# An antibody Fv against UPF0235 protein FIV46_04885: a design review

The starting design was an antibody Fv set against loops and helices of UPF0235 protein FIV46_04885, from Alphaproteobacteria. All structures and outcomes here were computed, so they are plausible predictions that no measurement has confirmed.

Target: MTVLIRKTKSSVLLPVRLTPNASKNELGDVERDAAGQQVLKARVTVVPEKGKANKALVKLLSKELGIPASQISVASGATNRNKQIEISGDPDDLFTQITDWMKGRST

Starting design: VH: QVQLVQSGAEVKKPGASVKVSCKASGYTFTSYYLNWVRQAPGQGLEWMGEIIPAVGKTYYDEKFQGRVTMTRDTSISTAYMELSRLRSDDTAVYYCARVGGPFFPNFKYWGQGTTVTVSS VL: DIQMTQSPSFLSASVGDRVTITCRASQSIINFLAWYQQKPEKAPKRLIYKASTLSSGVPSRFSGSGSGTEFTLTISSLQPEDFATYYCQQYYERPLTFGQGTKLEIK

Numbering is sequential along each chain. Heavy-chain Tyr33 in CDR-H1 lay against target Ser88 and Gly89, hydrogen bonding to the latter's backbone. Heavy-chain Val55 in CDR-H2 met target Lys9 and Ser10, and heavy-chain Phe103 in CDR-H3 met target Leu94.

In CDR-L1, light-chain Ile30 touched target Lys63, while light-chain Phe32 covered target Gly66, Ile67 and Pro68. In CDR-L3, light-chain Tyr91, Tyr92 and Arg94 ran along target Pro68 to Ser70.

## 1. Heavy-chain p.Ile52Thr

With heavy-chain p.Ile52Thr, the mutant ranked worse than the starting design, which remained the parent. This CDR-H2 isoleucine had only grazed target Ser10, and the threonine mutant could not be placed reliably. So faint a contact does not explain the loss.

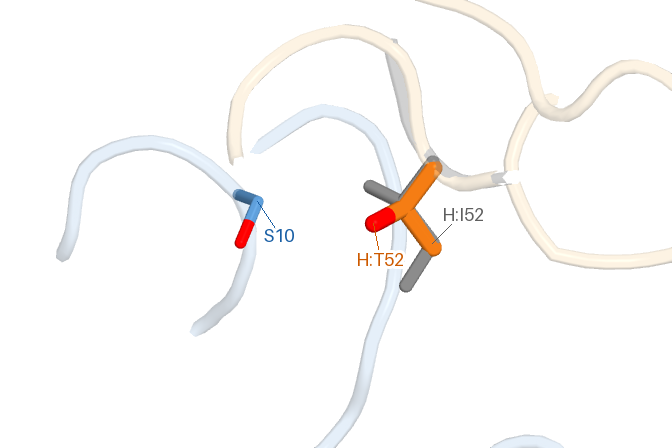
Heavy-chain p.Ile52Thr is overlaid on the parent's pose near target Ser10, with the old side chain gray, the new one orange and the target blue. Throughout, dashed lines are the polar contacts of just the one model drawn; some don't hold up in repeat predictions, and the text doesn't count them.

## 2. Heavy-chain p.Phe103Gln

Predicted affinity rose sharply with heavy-chain p.Phe103Gln, and this mutant became the parent. Phenylalanine had rested on target Leu94. Glutamine kept that contact, reached target Gly89 and hydrogen bonded to the backbone of target Asp90. A flexible amide probably suits this loop because it can engage polar groups that a hydrocarbon ring cannot.

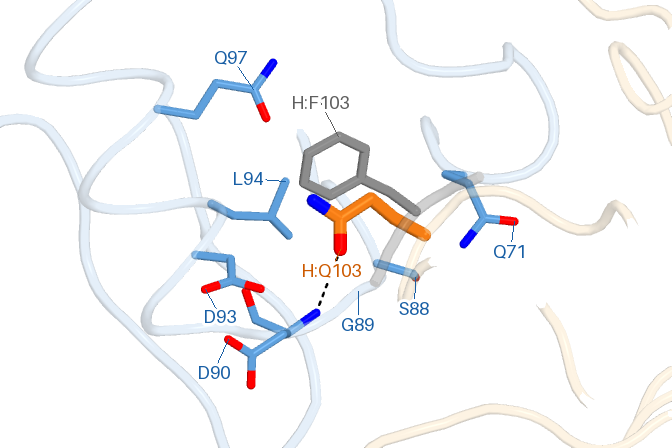
Heavy-chain p.Phe103Gln is shown among target residues including Gly89, Asp90 and Leu94.

## 3. Light-chain p.Ile30Val and p.Tyr92Lys

Together, light-chain p.Ile30Val and p.Tyr92Lys had a strongly negative predicted effect and were dropped. The isoleucine had touched target Lys63, while the tyrosine lay on target Ala69 and formed backbone hydrogen bonds with Ala69 and Ser70. The mutant had no dependable pose. Shortening one side chain and swapping a ring for a charge may have weakened the packing, though the effects cannot be separated.

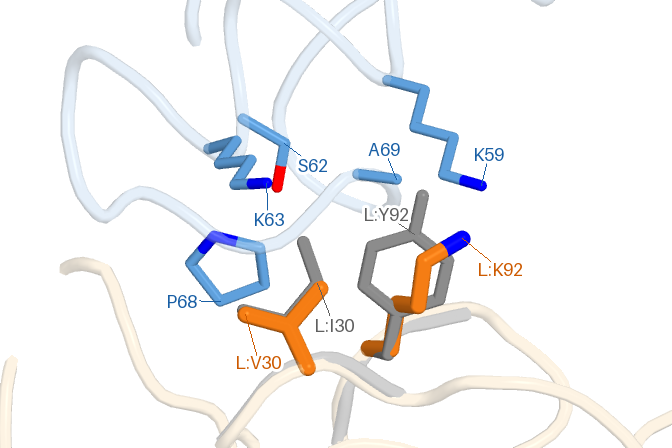
Light-chain p.Ile30Val and p.Tyr92Lys are overlaid on the parent's pose near target Lys63, Pro68 and Ala69.

## 4. Heavy-chain p.Gln103Ile

The heavy-chain p.Gln103Ile mutant ranked far worse, so glutamine stayed. It had contacted target Gly89, Leu94 and the Asp90 backbone, whereas the placement with isoleucine was uncertain. Isoleucine's branched side chain cannot hydrogen bond, and the result fits a preference for a flexible polar group here.

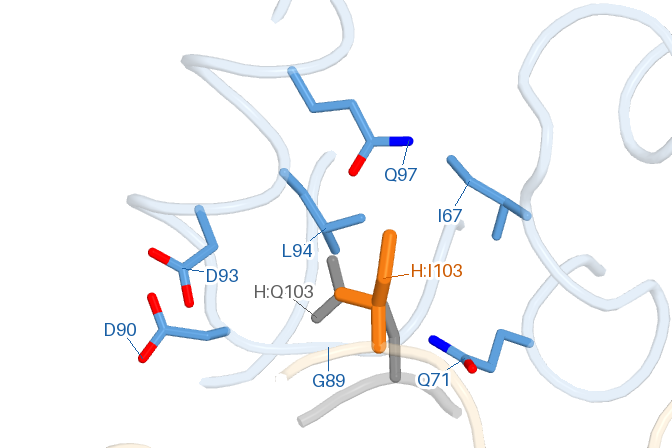
Heavy-chain p.Gln103Ile appears with target Gly89, Asp90, Leu94 and their neighbors.

## 5. Heavy-chain p.Tyr33Phe and light-chain p.Arg94Lys

The predicted effect of heavy-chain p.Tyr33Phe with light-chain p.Arg94Lys was positive, and both were carried forward. Tyrosine's hydrogen bond to the target Gly89 backbone gave way to phenylalanine packing against target Ser10, Ser88 and Gly89. Lysine stayed against target Ser70 but lacked arginine's bond to its backbone.

CDR-H3 contacts shifted too. Heavy-chain Phe104 gained target Ile67 and Gln71, heavy-chain Pro102 moved from target Asp90 to Asp93, and heavy-chain Gln103 left target Leu94. Better packing may have outweighed the lost hydrogen bonds, but this mutant alone credits neither edit.

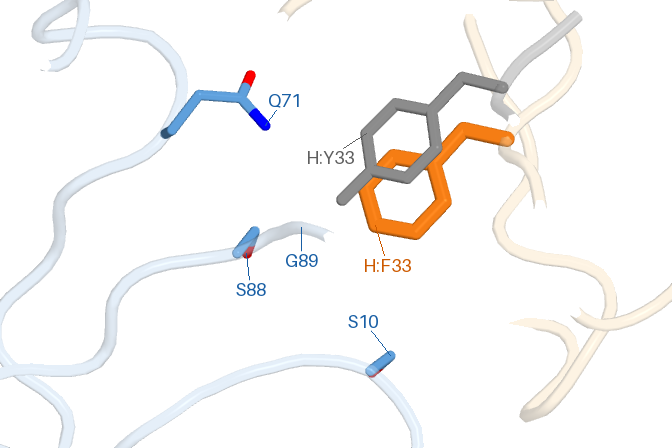
Heavy-chain p.Tyr33Phe is drawn beside target Ser10, Gln71, Ser88 and Gly89.

## 6. Light-chain p.Tyr92Thr

Predicted affinity fell steeply with light-chain p.Tyr92Thr, and the parent was retained. Threonine preserved the backbone hydrogen bonds to target Ala69 and Ser70 but lost tyrosine's packing against Ala69. Heavy-chain Pro102 also lost target Asp93. Backbone pairing was apparently insufficient without the large ring, a reading consistent with the earlier lysine mutant.

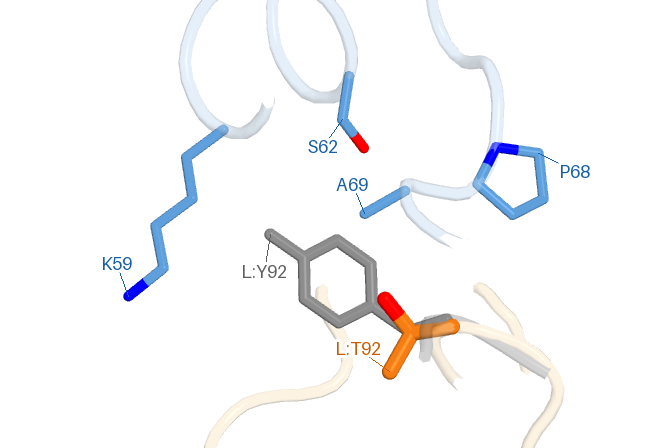
Light-chain p.Tyr92Thr is shown with target Lys59, Ser62, Pro68 and Ala69.

## 7. Heavy-chain p.Phe33Leu and light-chain p.Phe32Val

Combining heavy-chain p.Phe33Leu with light-chain p.Phe32Val gave a mutant that ranked far worse and was set aside. The heavy-chain ring had covered target Ser10, Ser88 and Gly89, and the light-chain ring target Gly66 to Pro68. No reliable pose emerged without them. Flat rings may cover the exposed backbone around glycine better than smaller, branched groups do, although either edit could account for the loss.

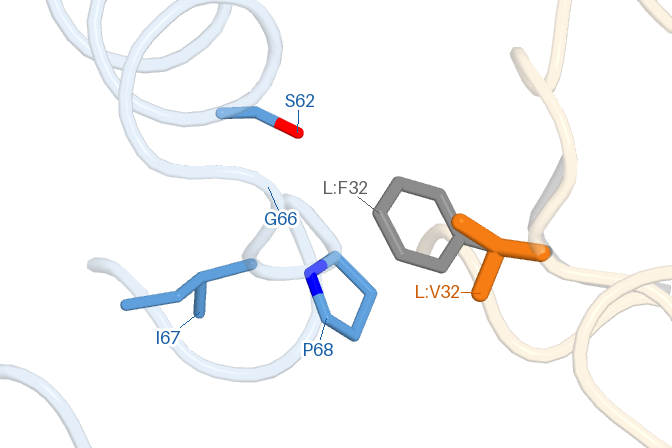
Light-chain p.Phe32Val is overlaid on the parent's pose near target Gly66, Ile67 and Pro68.

## 8. Heavy-chain p.Pro105Thr

Heavy-chain p.Pro105Thr had a negative predicted effect and was not kept. This CDR-H3 proline had leaned on target Gln71, whereas threonine hydrogen bonded to target Ser70. Contacts appeared elsewhere with target Ser10, Asp90 and Gln97, but heavy-chain Phe104 lost target Ile67, Pro68 and Gln71. Proline's rigidity probably helped hold that neighboring ring in place.

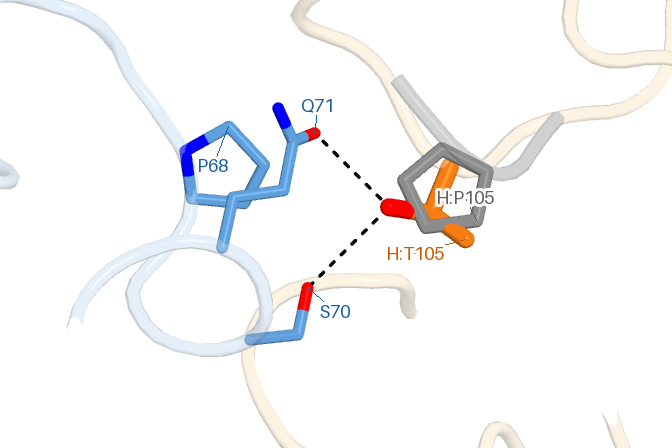
Heavy-chain p.Pro105Thr appears beside target Pro68, Ser70 and Gln71.

## 9. Heavy-chain p.Phe33Tyr

The reversal heavy-chain p.Phe33Tyr ranked worse, leaving the parent unchanged. Phenylalanine had packed against target Ser10, Ser88 and Gly89. Tyrosine packed only against Ser88 and hydrogen bonded to the Ser10 and Gly89 backbones. This mutant isolated a preference for phenylalanine, perhaps because the hydroxyl's bonds did not repay the cost of removing it from water.

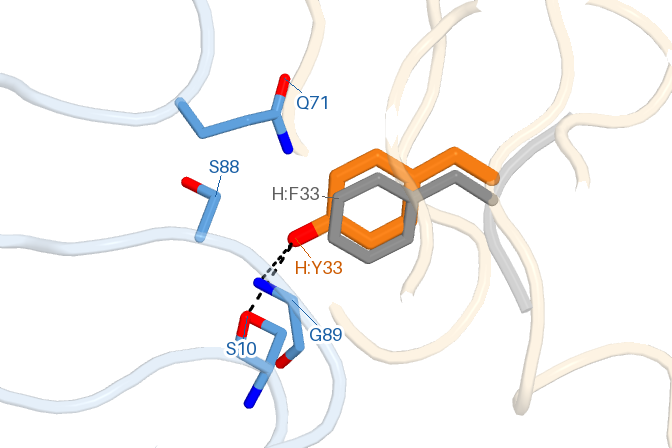
Heavy-chain p.Phe33Tyr is drawn with target Ser10, Gln71, Ser88 and Gly89.

## 10. Heavy-chain p.Pro102Asn

With heavy-chain p.Pro102Asn, predicted affinity rose, and the mutant became the parent. Proline had rested against target Asp93, while asparagine only brushed target Gly89 and Asp90. These contacts do not explain the gain. One possibility is that removing proline relieved a backbone constraint in CDR-H3.

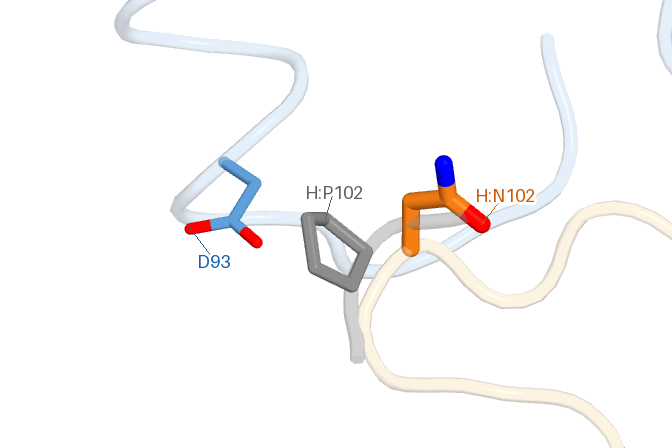
Heavy-chain p.Pro102Asn is shown near target Asp93.

## 11. Heavy-chain p.Gln103Phe

Restoring the ring through heavy-chain p.Gln103Phe had a negative predicted effect, so glutamine was retained. Both residues packed against target Gly89 and Asp90. Phenylalanine added a hydrogen bond from its backbone to target Gln71, but heavy-chain Phe33 lost target Ser10. Glutamine was favored even without its earlier bond to Asp90, suggesting that polarity or fit mattered beyond that bond.

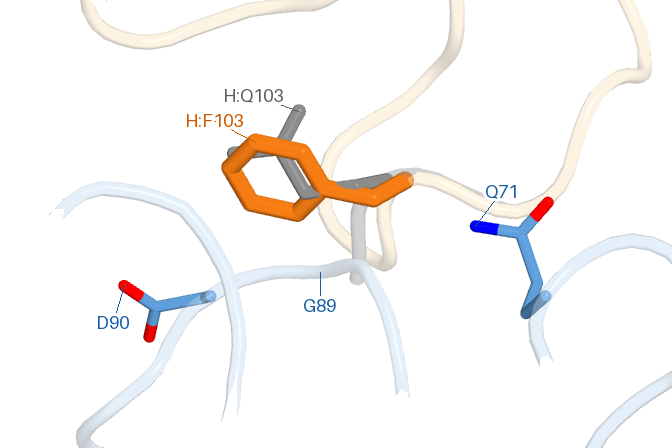
Heavy-chain p.Gln103Phe appears with target Gln71, Gly89 and Asp90.

## 12. Heavy-chain p.Gly101Asn and p.Pro105Asn

The mutant carrying heavy-chain p.Gly101Asn and p.Pro105Asn ranked worse and was dropped. Heavy-chain position 101 remained at the fringe of target Asp90 and Asp93, while position 105 traded packing against target Gln71 for a hydrogen bond to it. This echoed the threonine mutant, though the glycine edit may also have contributed.

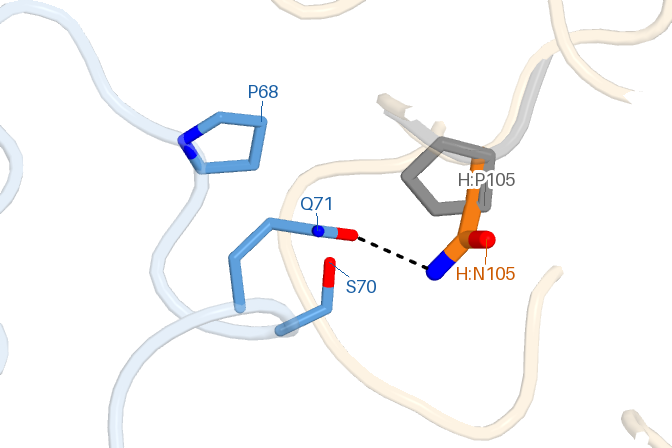
Heavy-chain p.Pro105Asn is drawn beside target Pro68, Ser70 and Gln71.

## 13. Heavy-chain p.Phe104Val and light-chain p.Ile30Leu

Predicted affinity fell with heavy-chain p.Phe104Val and light-chain p.Ile30Leu, and neither was kept. Phenylalanine had spanned target Ile67, Pro68 and Gln71, but valine reached only Pro68. Leucine preserved isoleucine's contact with target Lys63. Heavy-chain Phe33 also lost target Ser10 and Gly89, and heavy-chain Gln103 lost target Asp90. The contacts point toward the missing ring, but neither edit was tested alone.

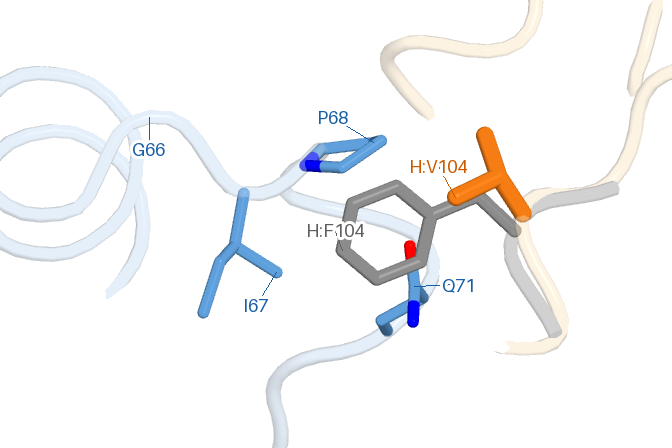
Heavy-chain p.Phe104Val is shown with target Gly66, Ile67, Pro68 and Gln71.

## 14. Heavy-chain p.Gly101His and p.Asn102His

The predicted effect of heavy-chain p.Gly101His with p.Asn102His was roughly neutral, and the parent stayed. Glycine had skimmed target Asp90 and Asp93, and its replacement skimmed only Asp90. At heavy-chain position 102, faint contact with target Gly89 and Asp90 became a hydrogen bond to Asp93. This edge of the interface seemed to accept larger residues without rewarding them.

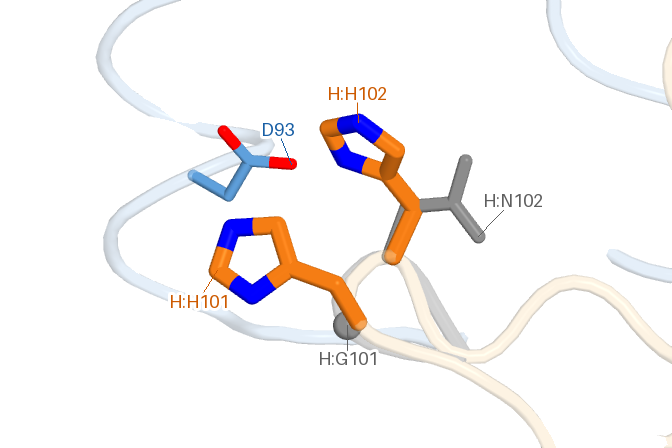
Heavy-chain p.Gly101His and p.Asn102His appear near target Asp93.

## 15. Heavy-chain p.Asn102Asp

Heavy-chain p.Asn102Asp ranked about level with the parent and was not adopted. Asparagine had lightly touched target Gly89 and Asp90, and aspartate made no lasting contact. This supports the idea that the earlier gain here came from removing proline.

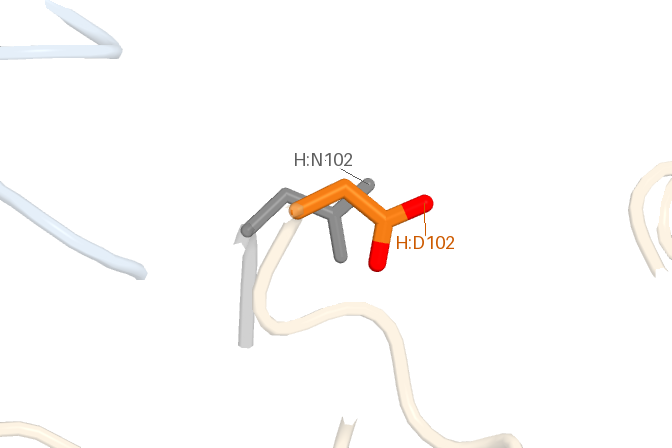
Heavy-chain p.Asn102Asp is shown with no target residue near enough to draw.

## 16. Light-chain p.Lys94His

Light-chain p.Lys94His brought a large fall in predicted affinity, so lysine remained. Lysine had sat against target Ser70. In a different binding pose, histidine hydrogen bonded to target Arg6 and the Lys9 backbone and lay against target Thr8 and Lys9. A long, positive side chain may help maintain the original arrangement, since both arginine and lysine reached Ser70.

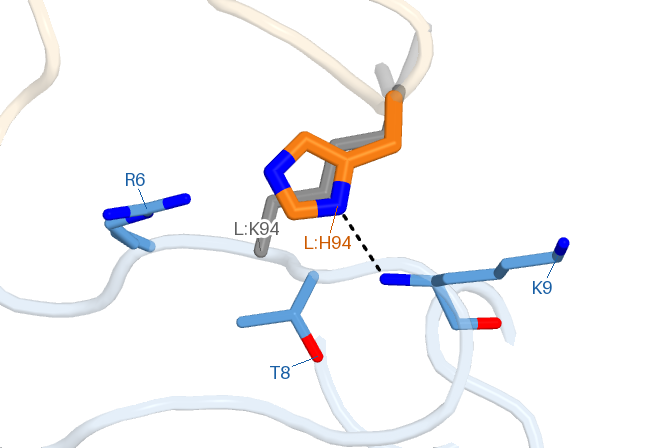
Light-chain p.Lys94His is drawn near target Arg6, Thr8 and Lys9, with the parent overlaid on the mutant's pose.

## 17. Heavy-chain p.Phe33Tyr and light-chain p.Glu93Gln

Paired with light-chain p.Glu93Gln, heavy-chain p.Phe33Tyr ranked worse, and the parent stood. Tyrosine again kept target Ser88 but replaced packing against target Ser10 and Gly89 with bonds to their backbones. In CDR-L3, glutamate had grazed target Lys55, Ala69 and Ser70, while glutamine grazed only Ser70. The outcome agreed with that of tyrosine alone, leaving glutamine's own effect unknown.

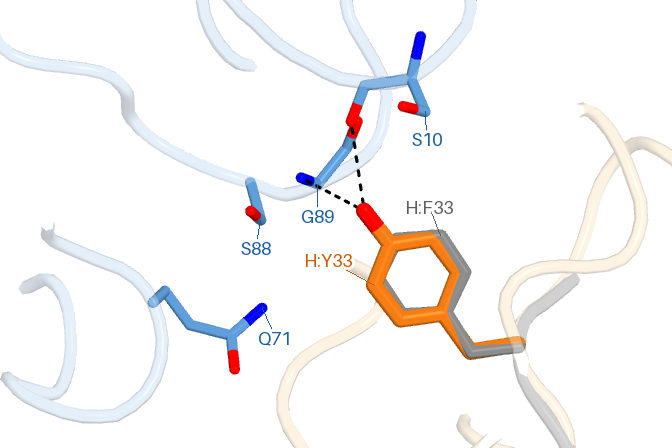
Heavy-chain p.Phe33Tyr appears alongside target Ser10, Gln71, Ser88 and Gly89.

## The resulting design and the target's preferences

Mutant 10 was the best overall and ranked far better than the start, with a confidently predicted interface. It carried heavy-chain p.Tyr33Phe, p.Pro102Asn and p.Phe103Gln, together with light-chain p.Arg94Lys.

Final design: VH: QVQLVQSGAEVKKPGASVKVSCKASGYTFTSYFLNWVRQAPGQGLEWMGEIIPAVGKTYYDEKFQGRVTMTRDTSISTAYMELSRLRSDDTAVYYCARVGGNQFPNFKYWGQGTTVTVSS VL: DIQMTQSPSFLSASVGDRVTITCRASQSIINFLAWYQQKPEKAPKRLIYKASTLSSGVPSRFSGSGSGTEFTLTISSLQPEDFATYYCQQYYEKPLTFGQGTKLEIK

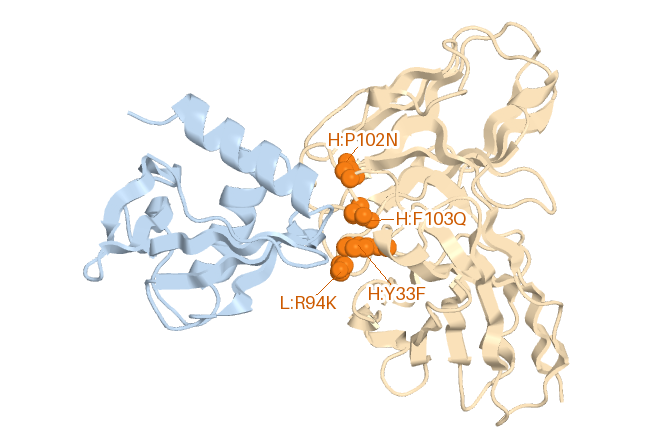
The whole final complex shows the target in pale blue, the binder in pale orange and the side chains that differ from the start as orange spheres.

The predictions favor aromatic cover along target Gly66 to Gln71. The clearest case is light-chain Tyr92, which combines packing with backbone pairing. Light-chain Phe32 and heavy-chain Phe104 also appear worth keeping, though they were changed only in paired edits, and light-chain Tyr91 was never varied. At target Ser70, the predictions favor a long, positive residue at light-chain position 94.

Around target Ser88 to Asp90, they favor phenylalanine at heavy-chain position 33 and a flexible, polar glutamine at heavy-chain position 103. Proline is preferred at heavy-chain position 105 but not at 102, where several polar residues were tolerated. The changes to avoid are shrinking the rings that cover the target, placing a hydrophobic residue at heavy-chain position 103 or histidine at light-chain position 94, and giving up close packing for extra hydrogen bonds.